# Shaping an antibody against a loop of carboxymuconolactone decarboxylase

The site on this bacterial carboxymuconolactone decarboxylase posed a mixed chemical problem: a loop offered greasy side chains beside polar backbone groups, while nearby helices added aromatic rings and charges of both signs.

Target sequence: MAEQDRWEKGLAKFKEVYCGDVVALPRGSSDFFDLMIENLFGEVWTREALDQRDRRMLMLGAIAAMGESMTFGIQIKAALKNQELTPDQAREILVHMSQYVGYPRVAPLVGVVEQKIAEVAQAAEKSRNETDS

Starting antibody Fv: VH: QVQLVQSGAEVKKPGASVKVSCKAFGYTSTNDAIHWVRQAPGQGLEWVGWISFVFDIINYAQKFQGRVTMTRDTSISTAYMELSRLRSDDTAVYYCARPDTSHNAMGIWGQGTMVTVSS VL: DIQMTQSPSSVSASVGDRVTIACRASESVSTFLNWYQQRPGKAPQLLIYAADNLESGVPSRFSGSGSGTDFTLTINSLQPEDFATYYCQQDYNAGVTFGGGTKLEIK

Here is the predicted structure of the unmutated complex.
């Protein structure tokens, strides 16, 4: 039986975490990506002490503190698609984080969260319509 | 549904360069990558390289290293492949293809761009 | 680079036949092996990804199997539209490569 190596294990977790919204690079595309796949996704994200939802919540907090709107949007969309967060919970993250990192840092994320909620809702409706036809 | 539309056929002389474009329609701000694949007349498929938009990482097949440049313009959803120092054996149809987001396989293909290199 | 060898290079068959196409990698590609169909004058189309997963919209008469170095594409009960050229392709590493192709012709 073929053992799944660290890179293959990391790739599987990467796809699960991003819900297919980020294209994974092939092995050897860059040292940065290979290390991220193997170490971050293959070793850290697969540890059982925190489940995927808890790990994503920590990452969302860190990204909100950095003020990275695009990266925050990618993670929020994945959380909604994976049903890790409801729309109300996604909005609550902003309420909570603004108290720690400040309203000006968080304010740009309000529109991002609403946009991603809408995108997920539209995708779910389109999927139902294609199945029913 | 996503479509890839490529620029029109090109006729070039040996030693020249060609730049093929690939414009995406029908998808939003997803984090995509573009493969370039060529096919000489009567021959098989040959991977030229790819460009990742999210990571800004480019990989070229060894055969094309030093002659190919892949770029993108996200404002118009367009990828480009430029091949320099053209030879007659570069005559081929050049395809762009997009990986499916759930896997890396090339699920969406452009219509192809014929590049003819003749003296 | 990982070399992909397809066999046979061509095959003649009739509508209703079962056809098997082989693909061998020069080193293990795990399950990172894809199959494409190219009809004359058309761009390639994805049939199978990750060795044995059918792409959406592809008829169930197509199936893939294998892992490591040896892979097979099987077409059960050939239809007229299946006469095309078939390519395997590995995406195991950054040196993506295709097999040489298998031309399936009507007998």
């Amino acid at each position: 039986m073929a053992e799944q190596d660290r890179w293959e294990k990391g790739l599987a977790k990467f796809k699960e975490v991003y819900c297919g919204d980020v294209v994974a690079l092939p092995r050897g595309s860059s040292d940065f990506f290979d290390l991220m796949i193997e170490n971050l996704f293959g070793e850290v994200w697969t540890r059982e002490a925190l489940d995927q939802r808890d790990r994503r919540m920590l990452m969302l907090g860190a990204i909100a503190a950095m003020g990275e709107s695009m990266t925050f949007g990618i993670q929020i969309k994945a959380a909604l698609k994976n049903q890790e967060l409801t729309p109300d919970q996604a909005r609550e993250i902003l309420v909570h984080m603004s108290q720690y990192v400040g309203y000006p840092r968080v304010a740009p994320l309000v529109g991002v969260v609403e946009q991603k909620i809408a995108e997920v809702a539209q995708a779910a409706e389109k999927s139902r319509n294609e199945t029913d036809s | 549904q996503v479509q890839l539309v490529q620029s029109g056929a090109e006729v070039k002389k040996p030693g020249a360069s060609v730049k093929v474009s690939c414009k995406a329609f029908g998808y939003t701000s997803t984090n995509d990558a573009i493969h370039w694949v060529r096919q000489a007349p009567g021959q098989g498929l040959e991977w030229v390289g790819w460009i990742s938009f999210v990571f800004d990482i480019i990989n070229y097949a060894q055969k094309f290293q030093g002659r190919v440049t892949m770029t993108r313009d996200t404002s118009i959803s367009t990828a480009y492949m430029e091949l320099s120092r053209l030879r007659s054996d570069d005559t081929a149809v050049y395809y762009c293809a997009r990986p499916d987001t759930s896997h890396n396989a090339m699920g969406i293909w452009g219509q192809g761009t014929m590049v003819t290199v003749s003296s | 680079d990982i070399q992909m060898t397809q066999s046979p290079s061509s095959v003649s068959a009739s509508v209703g036949d079962r056809v098997t196409i082989a693909c061998r990698a020069s080193e293990s590609v795990s399950t990172f092996l894809n199959w494409y169909q190219q009809r004359p004058g058309k761009a390639p189309q994805l049939l199978i990804y990750a060795a044995d997963n059918l792409e959406s919209g592809v008829p169930s008469r197509f199936s893939g199997s294998g892992s490591g170095t040896d892979f097979t594409l099987t077409i059960n009960s050939l239809q007229p539209e299946d006469f095309a050229t078939y390519y395997c392709q590995q995406d195991y590493n950054a040196g993506v490569t295709f097999g040489g192709g298998t031309k399936l012709e009507i007998k």

All structures and binding changes described here were computed, and none was checked by experiment. Numbering is sequential along each chain.

Initially, heavy-chain CDR-H2 covered target V22, L25, F33 and M36, while CDR-H3 met target G20, V23 and A24. The light chain faced target W7, E8, L11 and R27.

## 1. Heavy-chain F55L

The F55L candidate was a worse predicted binder than the starting design. Heavy-chain F55 had rested against target V22, L25, F33 and M36. The leucine variant could not be placed reliably, but a smaller, nonaromatic side chain may have covered this hydrophobic patch less well.

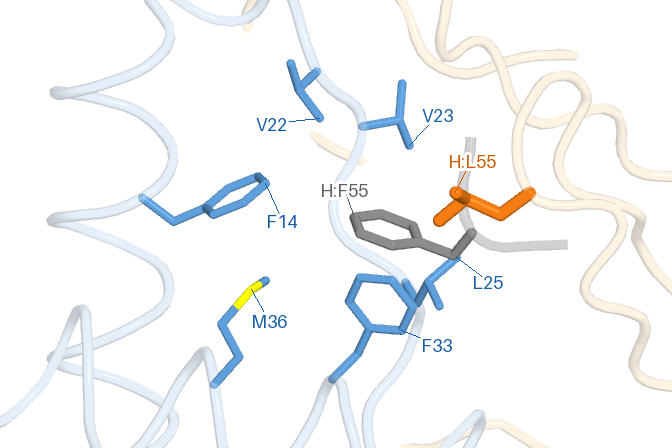
Heavy-chain F55L is shown with the old side chain gray, the new one orange and target residues, including L25, F33 and M36, blue. Only one of the repeated predictions is pictured each time, with dashes for its possible hydrogen bonds; a bond that most other predictions lack is treated as absent in the text.

## 2. Heavy-chain V54L with light-chain Y92F/A94G

Introducing these substitutions lowered predicted binding. Heavy-chain V54 had touched target V22, while light-chain Y92 and the A94 backbone had hydrogen-bonded to target R27. Losing the tyrosine hydroxyl or loosening the backbone could have mattered, but no dependable structure emerged and the effects could not be separated.

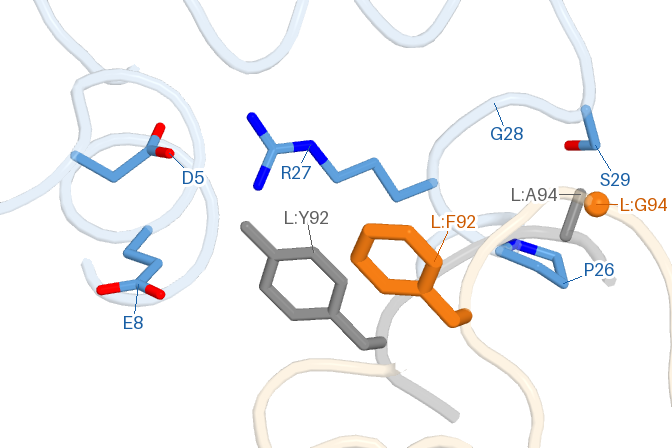
Light-chain Y92F/A94G is shown near target E8 and R27.

## 3. Light-chain V29I

The V29I candidate was predicted to perform on par with the starting design, which was retained. Neither side chain made lasting contact with the target.

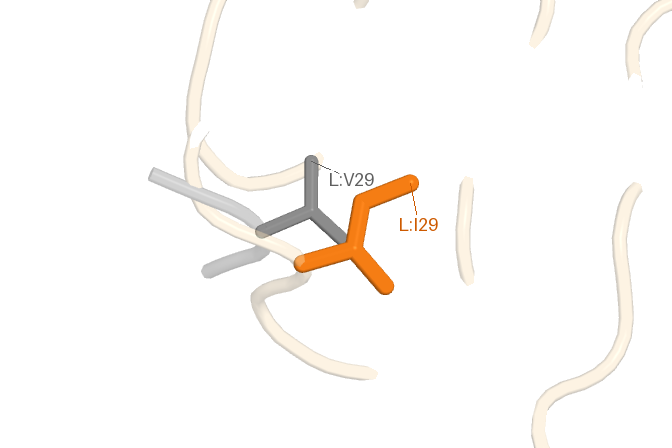
Light-chain V29I is shown with no target residue close enough to draw.

## 4. Heavy-chain F55E

Predicted binding deteriorated after F55E. The new geometry was uncertain, but a carboxylate is costly to remove from water, and the hydrophobic target residues around the original ring probably offered little compensation.

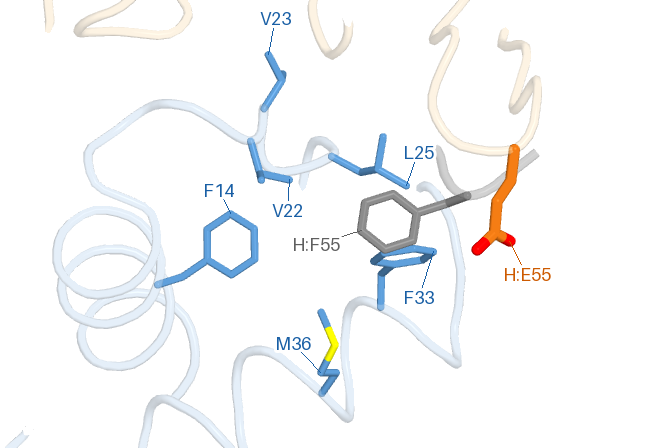
Heavy-chain F55E is shown among target V22, L25, F33 and M36.

## 5. Heavy-chain I57Q/T101V with light-chain S30Y

This candidate was a worse predicted binder than the starting design. Heavy-chain I57 had lain against target L25, S29 and S30. Heavy-chain T101 had hydrogen-bonded to the target G20 backbone, and light-chain S30 to target E8. Any of these contacts could have suffered, but the model was too uncertain to say which.

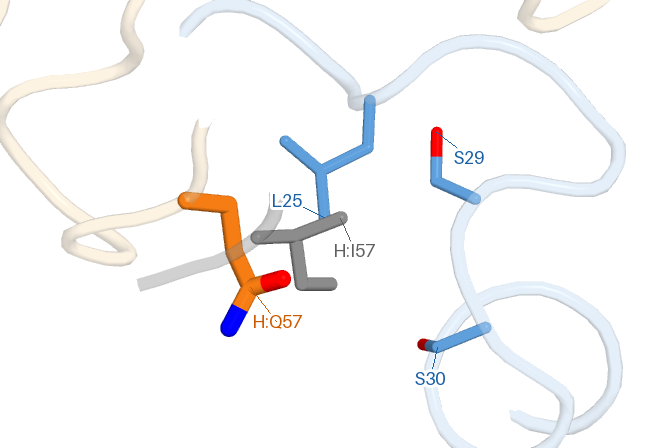
Heavy-chain I57Q is shown beside target L25, S29 and S30.

## 6. Heavy-chain T101P

Introducing T101P raised predicted binding, and it was carried forward. Threonine had touched target V23 and bonded to the G20 backbone. Proline lay along target D21, V22 and V23, and its backbone accepted a hydrogen bond from target K15. Neighbouring heavy-chain S102 now engaged target G20, backbone to backbone. Proline's restrictive ring may have favored a loop shape that matched the target.

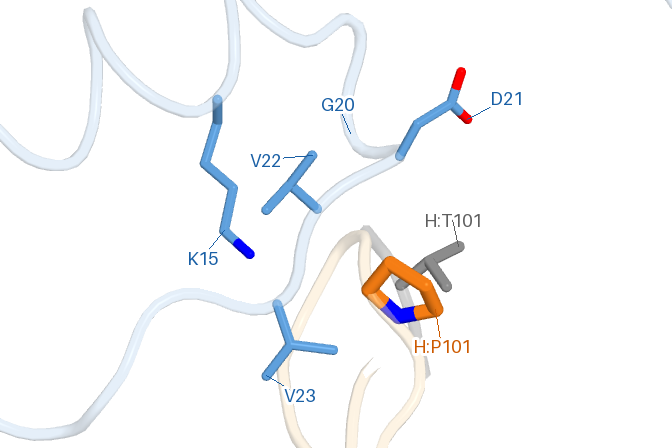
Heavy-chain T101P is shown with target K15 and G20 through V23.

## 7. Light-chain N93Y

The N93Y candidate was predicted to outperform the best design so far and replaced it. Both side chains leaned on target R27, but tyrosine offered a broader surface. Adjacent light-chain Y92 also gained contact with target W7 and E8, including a hydrogen bond to E8, so some benefit may have been indirect.

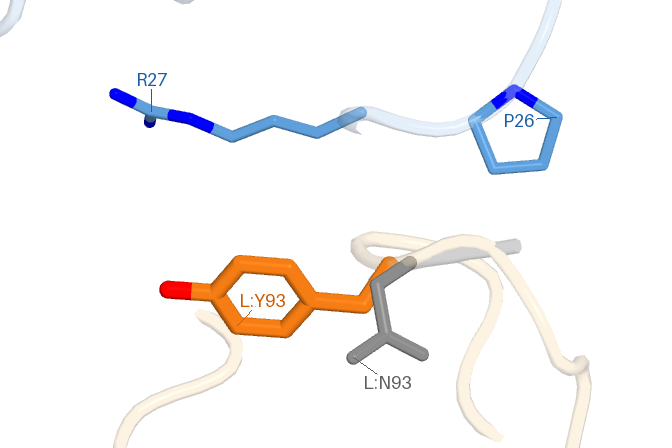
Light-chain N93Y is shown beside target P26 and R27.

## 8. Heavy-chain S52N/S102A/N104D

Predicted binding improved after S52N/S102A/N104D, and all three were kept. At heavy-chain position 104, a hydrogen bond to target K15 became a salt bridge, and aspartate settled against target A24 while preserving the bond to its backbone. Heavy-chain A102 retained the backbone bond to target G20, and heavy-chain N52 only grazed target V23 and L25. Charge pairing was a plausible explanation, although N104D was never tested alone.

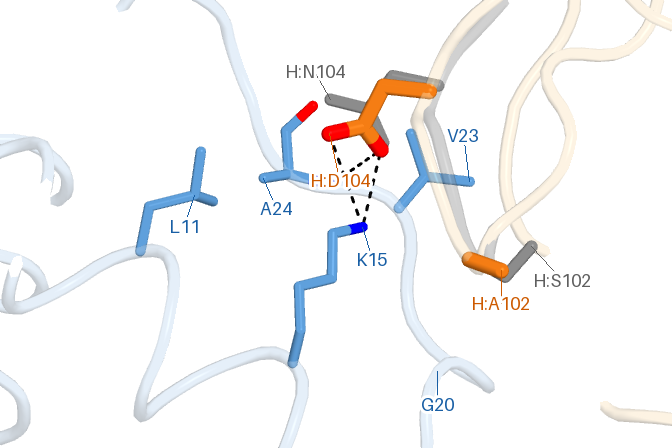
Heavy-chain S102A/N104D is shown with target K15, G20 and A24.

## 9. Heavy-chain D32N

The D32N candidate was predicted to bind about as well as the best design so far and was not kept. Aspartate had made no persistent contact, whereas asparagine touched target V23 and hydrogen-bonded to its backbone. That bond may merely have repaid the cost of displacing water.

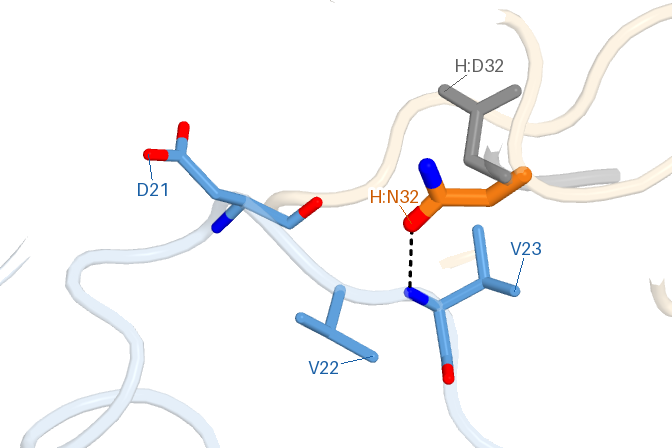
Heavy-chain D32N is shown near target D21, V22 and V23.

## 10. Light-chain A94N

Introducing A94N left predicted binding intact, and the best design so far was unchanged. Both residues touched target G28 and S29 and bonded to target R27 backbone to backbone, an interaction available to either amino acid.

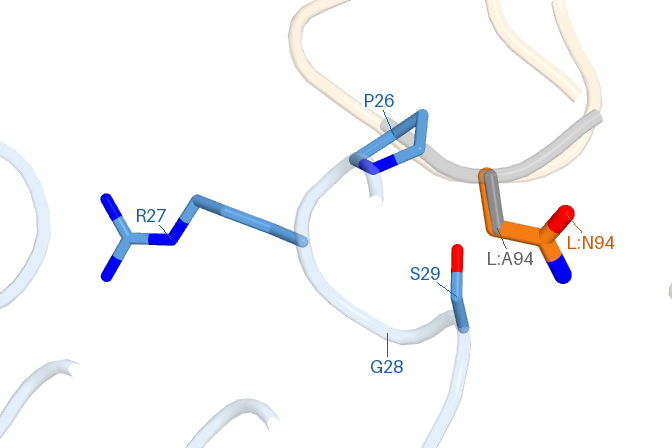
Light-chain A94N is shown along target P26 through S29.

## 11. Heavy-chain F55N

The F55N candidate was predicted to perform far worse than the best design so far. Phenylalanine had contacted target L25, F33 and M36. No trustworthy arrangement was found for the variant, but a small polar amide was presumably a poor substitute for a broad hydrophobic ring.

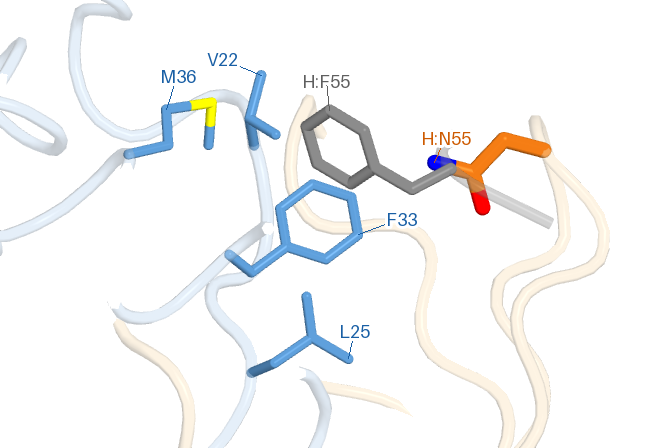
Heavy-chain F55N is overlaid on the earlier design's pose near target L25, F33 and M36.

## 12. Heavy-chain A33L/F55I/I57V

Predicted binding deteriorated sharply after A33L/F55I/I57V. Heavy-chain I55 still reached target F33 but not L25 or M36. Heavy-chain V57 also lost target L25, which heavy-chain L33 only brushed. Heavy-chain W50 gained contact with target S29, but heavy-chain N59 lost its bond to that residue's backbone. Thinner hydrophobic coverage was a likely cause, though no single substitution could be blamed.

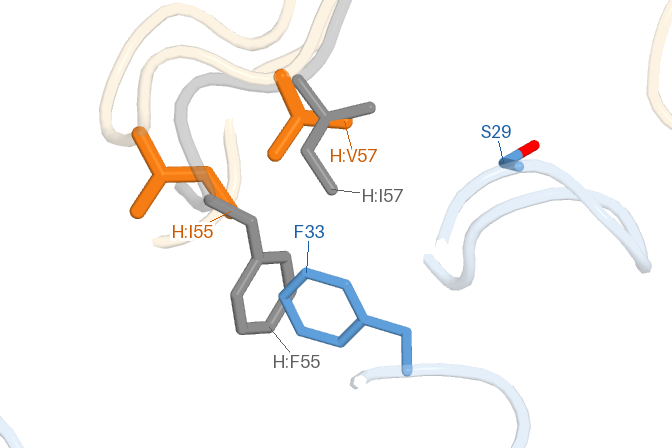
Heavy-chain F55I/I57V is shown near target S29 and F33, with the old binder overlaid on the new pose.

## 13. Heavy-chain N31L with light-chain A94N/G95P

This candidate was a better predicted binder than the best design so far, and all three substitutions were carried forward. Heavy-chain position 31 and light-chain position 95 had no sustained target contact before or after. Light-chain N94 kept the backbone bond to target R27 and contact with S29, but not G28.

The contacts did not explain the gain. Since A94N alone had been neutral, proline may have helped by stiffening CDR-L3, but the leucine or the combination could also have been responsible.

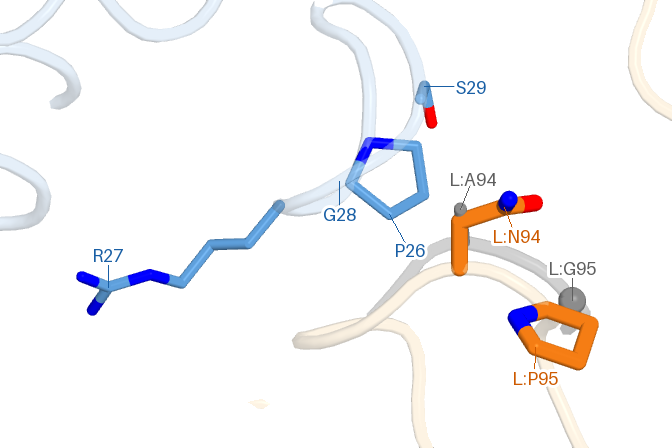
Light-chain A94N/G95P is shown beside target P26 through S29.

## 14. Heavy-chain D32T/D104T with light-chain T31D

Introducing these substitutions greatly lowered predicted binding. Heavy-chain T104 lacked aspartate's salt bridge to target K15 and its bond to the A24 backbone. Heavy-chain P101 and A102 lost their respective bonds to target K15 and G20, and new contacts, including one from A102 to target K15, apparently did not compensate. The other two substituted positions made little or no contact throughout, which pointed toward D104T without isolating it.

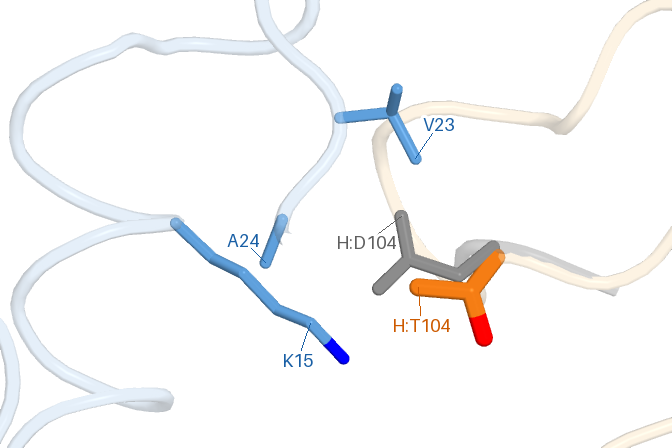
Heavy-chain D104T is shown with target K15, V23 and A24.

## 15. Heavy-chain W50K/V54F/P101N

This candidate was predicted to perform worse than the best design so far. Heavy-chain W50 had covered target V23, L25 and P26, whereas lysine only hydrogen-bonded to the target A24 backbone. Heavy-chain N101 gave up proline's contacts and merely skimmed target G20. Heavy-chain F54 lay against target V22, M70 and I74, but any benefit seemed outweighed by those losses.

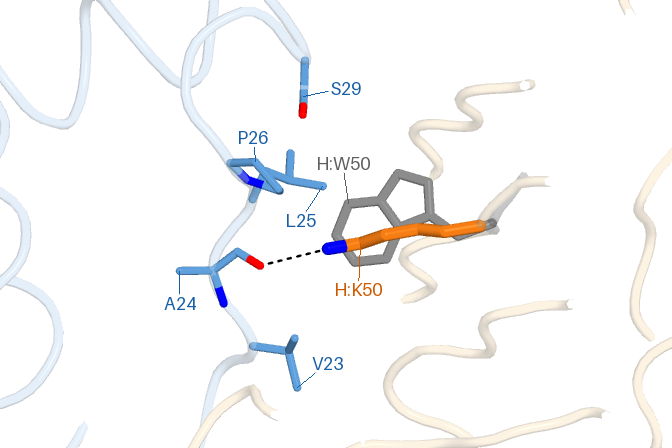
Heavy-chain W50K is shown near target V23 through P26.

## 16. Light-chain Y92V

Predicted binding deteriorated after Y92V. Valine preserved contact with target W7 and R27, including the backbone bond, but lost target E8 and tyrosine's additional hydrogen bond to R27. Tyrosine's reach and hydroxyl probably suited this charged edge of the site.

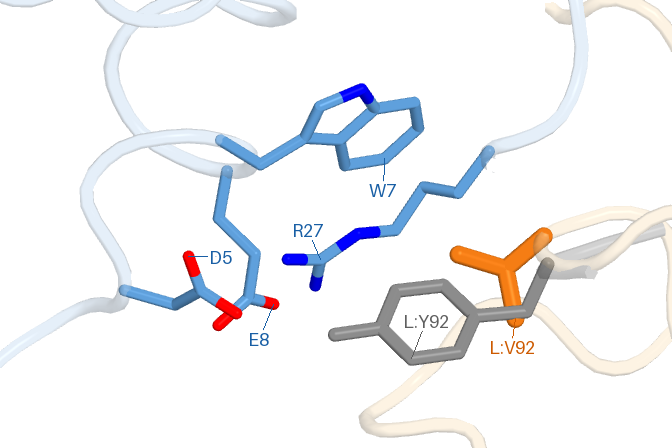
Light-chain Y92V is shown with target W7, E8 and R27.

## 17. Heavy-chain N59R

The N59R candidate was predicted to be about as good a binder as the best design so far and was not adopted. Arginine kept the hydrogen bond to the target S29 backbone but lost asparagine's other contacts there, while heavy-chain I57 lost touch with target S30. The backbone bond may have been the more important interaction.

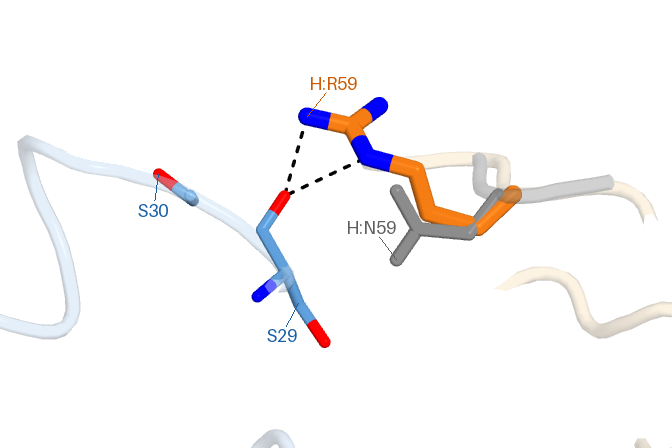
Heavy-chain N59R is shown beside target S29 and S30.

## The resulting design and the target's preferences

Candidate 13 was the overall best, with far better predicted binding than the start and a confidently modelled interface. It carried heavy-chain N31L/S52N/T101P/S102A/N104D and light-chain N93Y/A94N/G95P.

Final sequence: VH: QVQLVQSGAEVKKPGASVKVSCKAFGYTSTLDAIHWVRQAPGQGLEWVGWINFVFDIINYAQKFQGRVTMTRDTSISTAYMELSRLRSDDTAVYYCARPDPAHDAMGIWGQGTMVTVSS VL: DIQMTQSPSSVSASVGDRVTIACRASESVSTFLNWYQQRPGKAPQLLIYAADNLESGVPSRFSGSGSGTDFTLTINSLQPEDFATYYCQQDYYNPVTFGGGTKLEIK

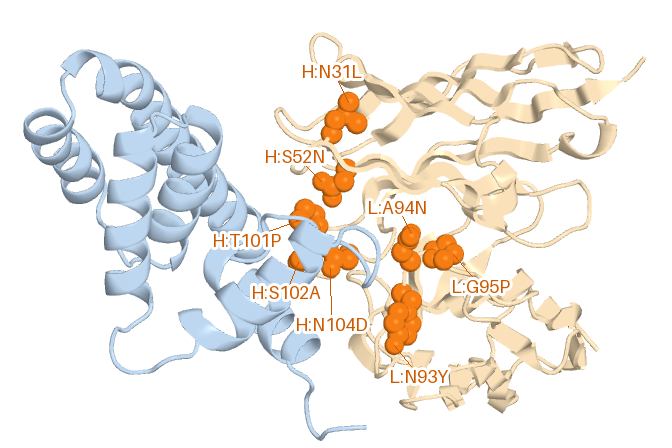
The final complex is shown with the target pale blue, the binder pale orange and the substituted side chains as orange spheres.

The predictions favored broad hydrophobic coverage from CDR-H2, most clearly phenylalanine at heavy-chain position 55, which ended among target F14, V22, F33 and M36. Heavy-chain W50 and I57 covered target L25, though their importance was inferred only from combined substitutions. In CDR-H3, the predictions favored proline at heavy-chain position 101 along target D21 through V23 and, less directly, aspartate at 104 opposite target K15. On the light chain, they favored tyrosines at 92 and 93 around target R27, with Y92 also reaching target W7 and E8.

Heavy-chain position 59 and light-chain position 94 tolerated substitutions that preserved their bonds to the target backbone. The predictions argued against smaller or polar replacements for heavy-chain F55, shortening light-chain Y92, and combinations that sacrificed hydrophobic coverage or the salt bridge to target K15.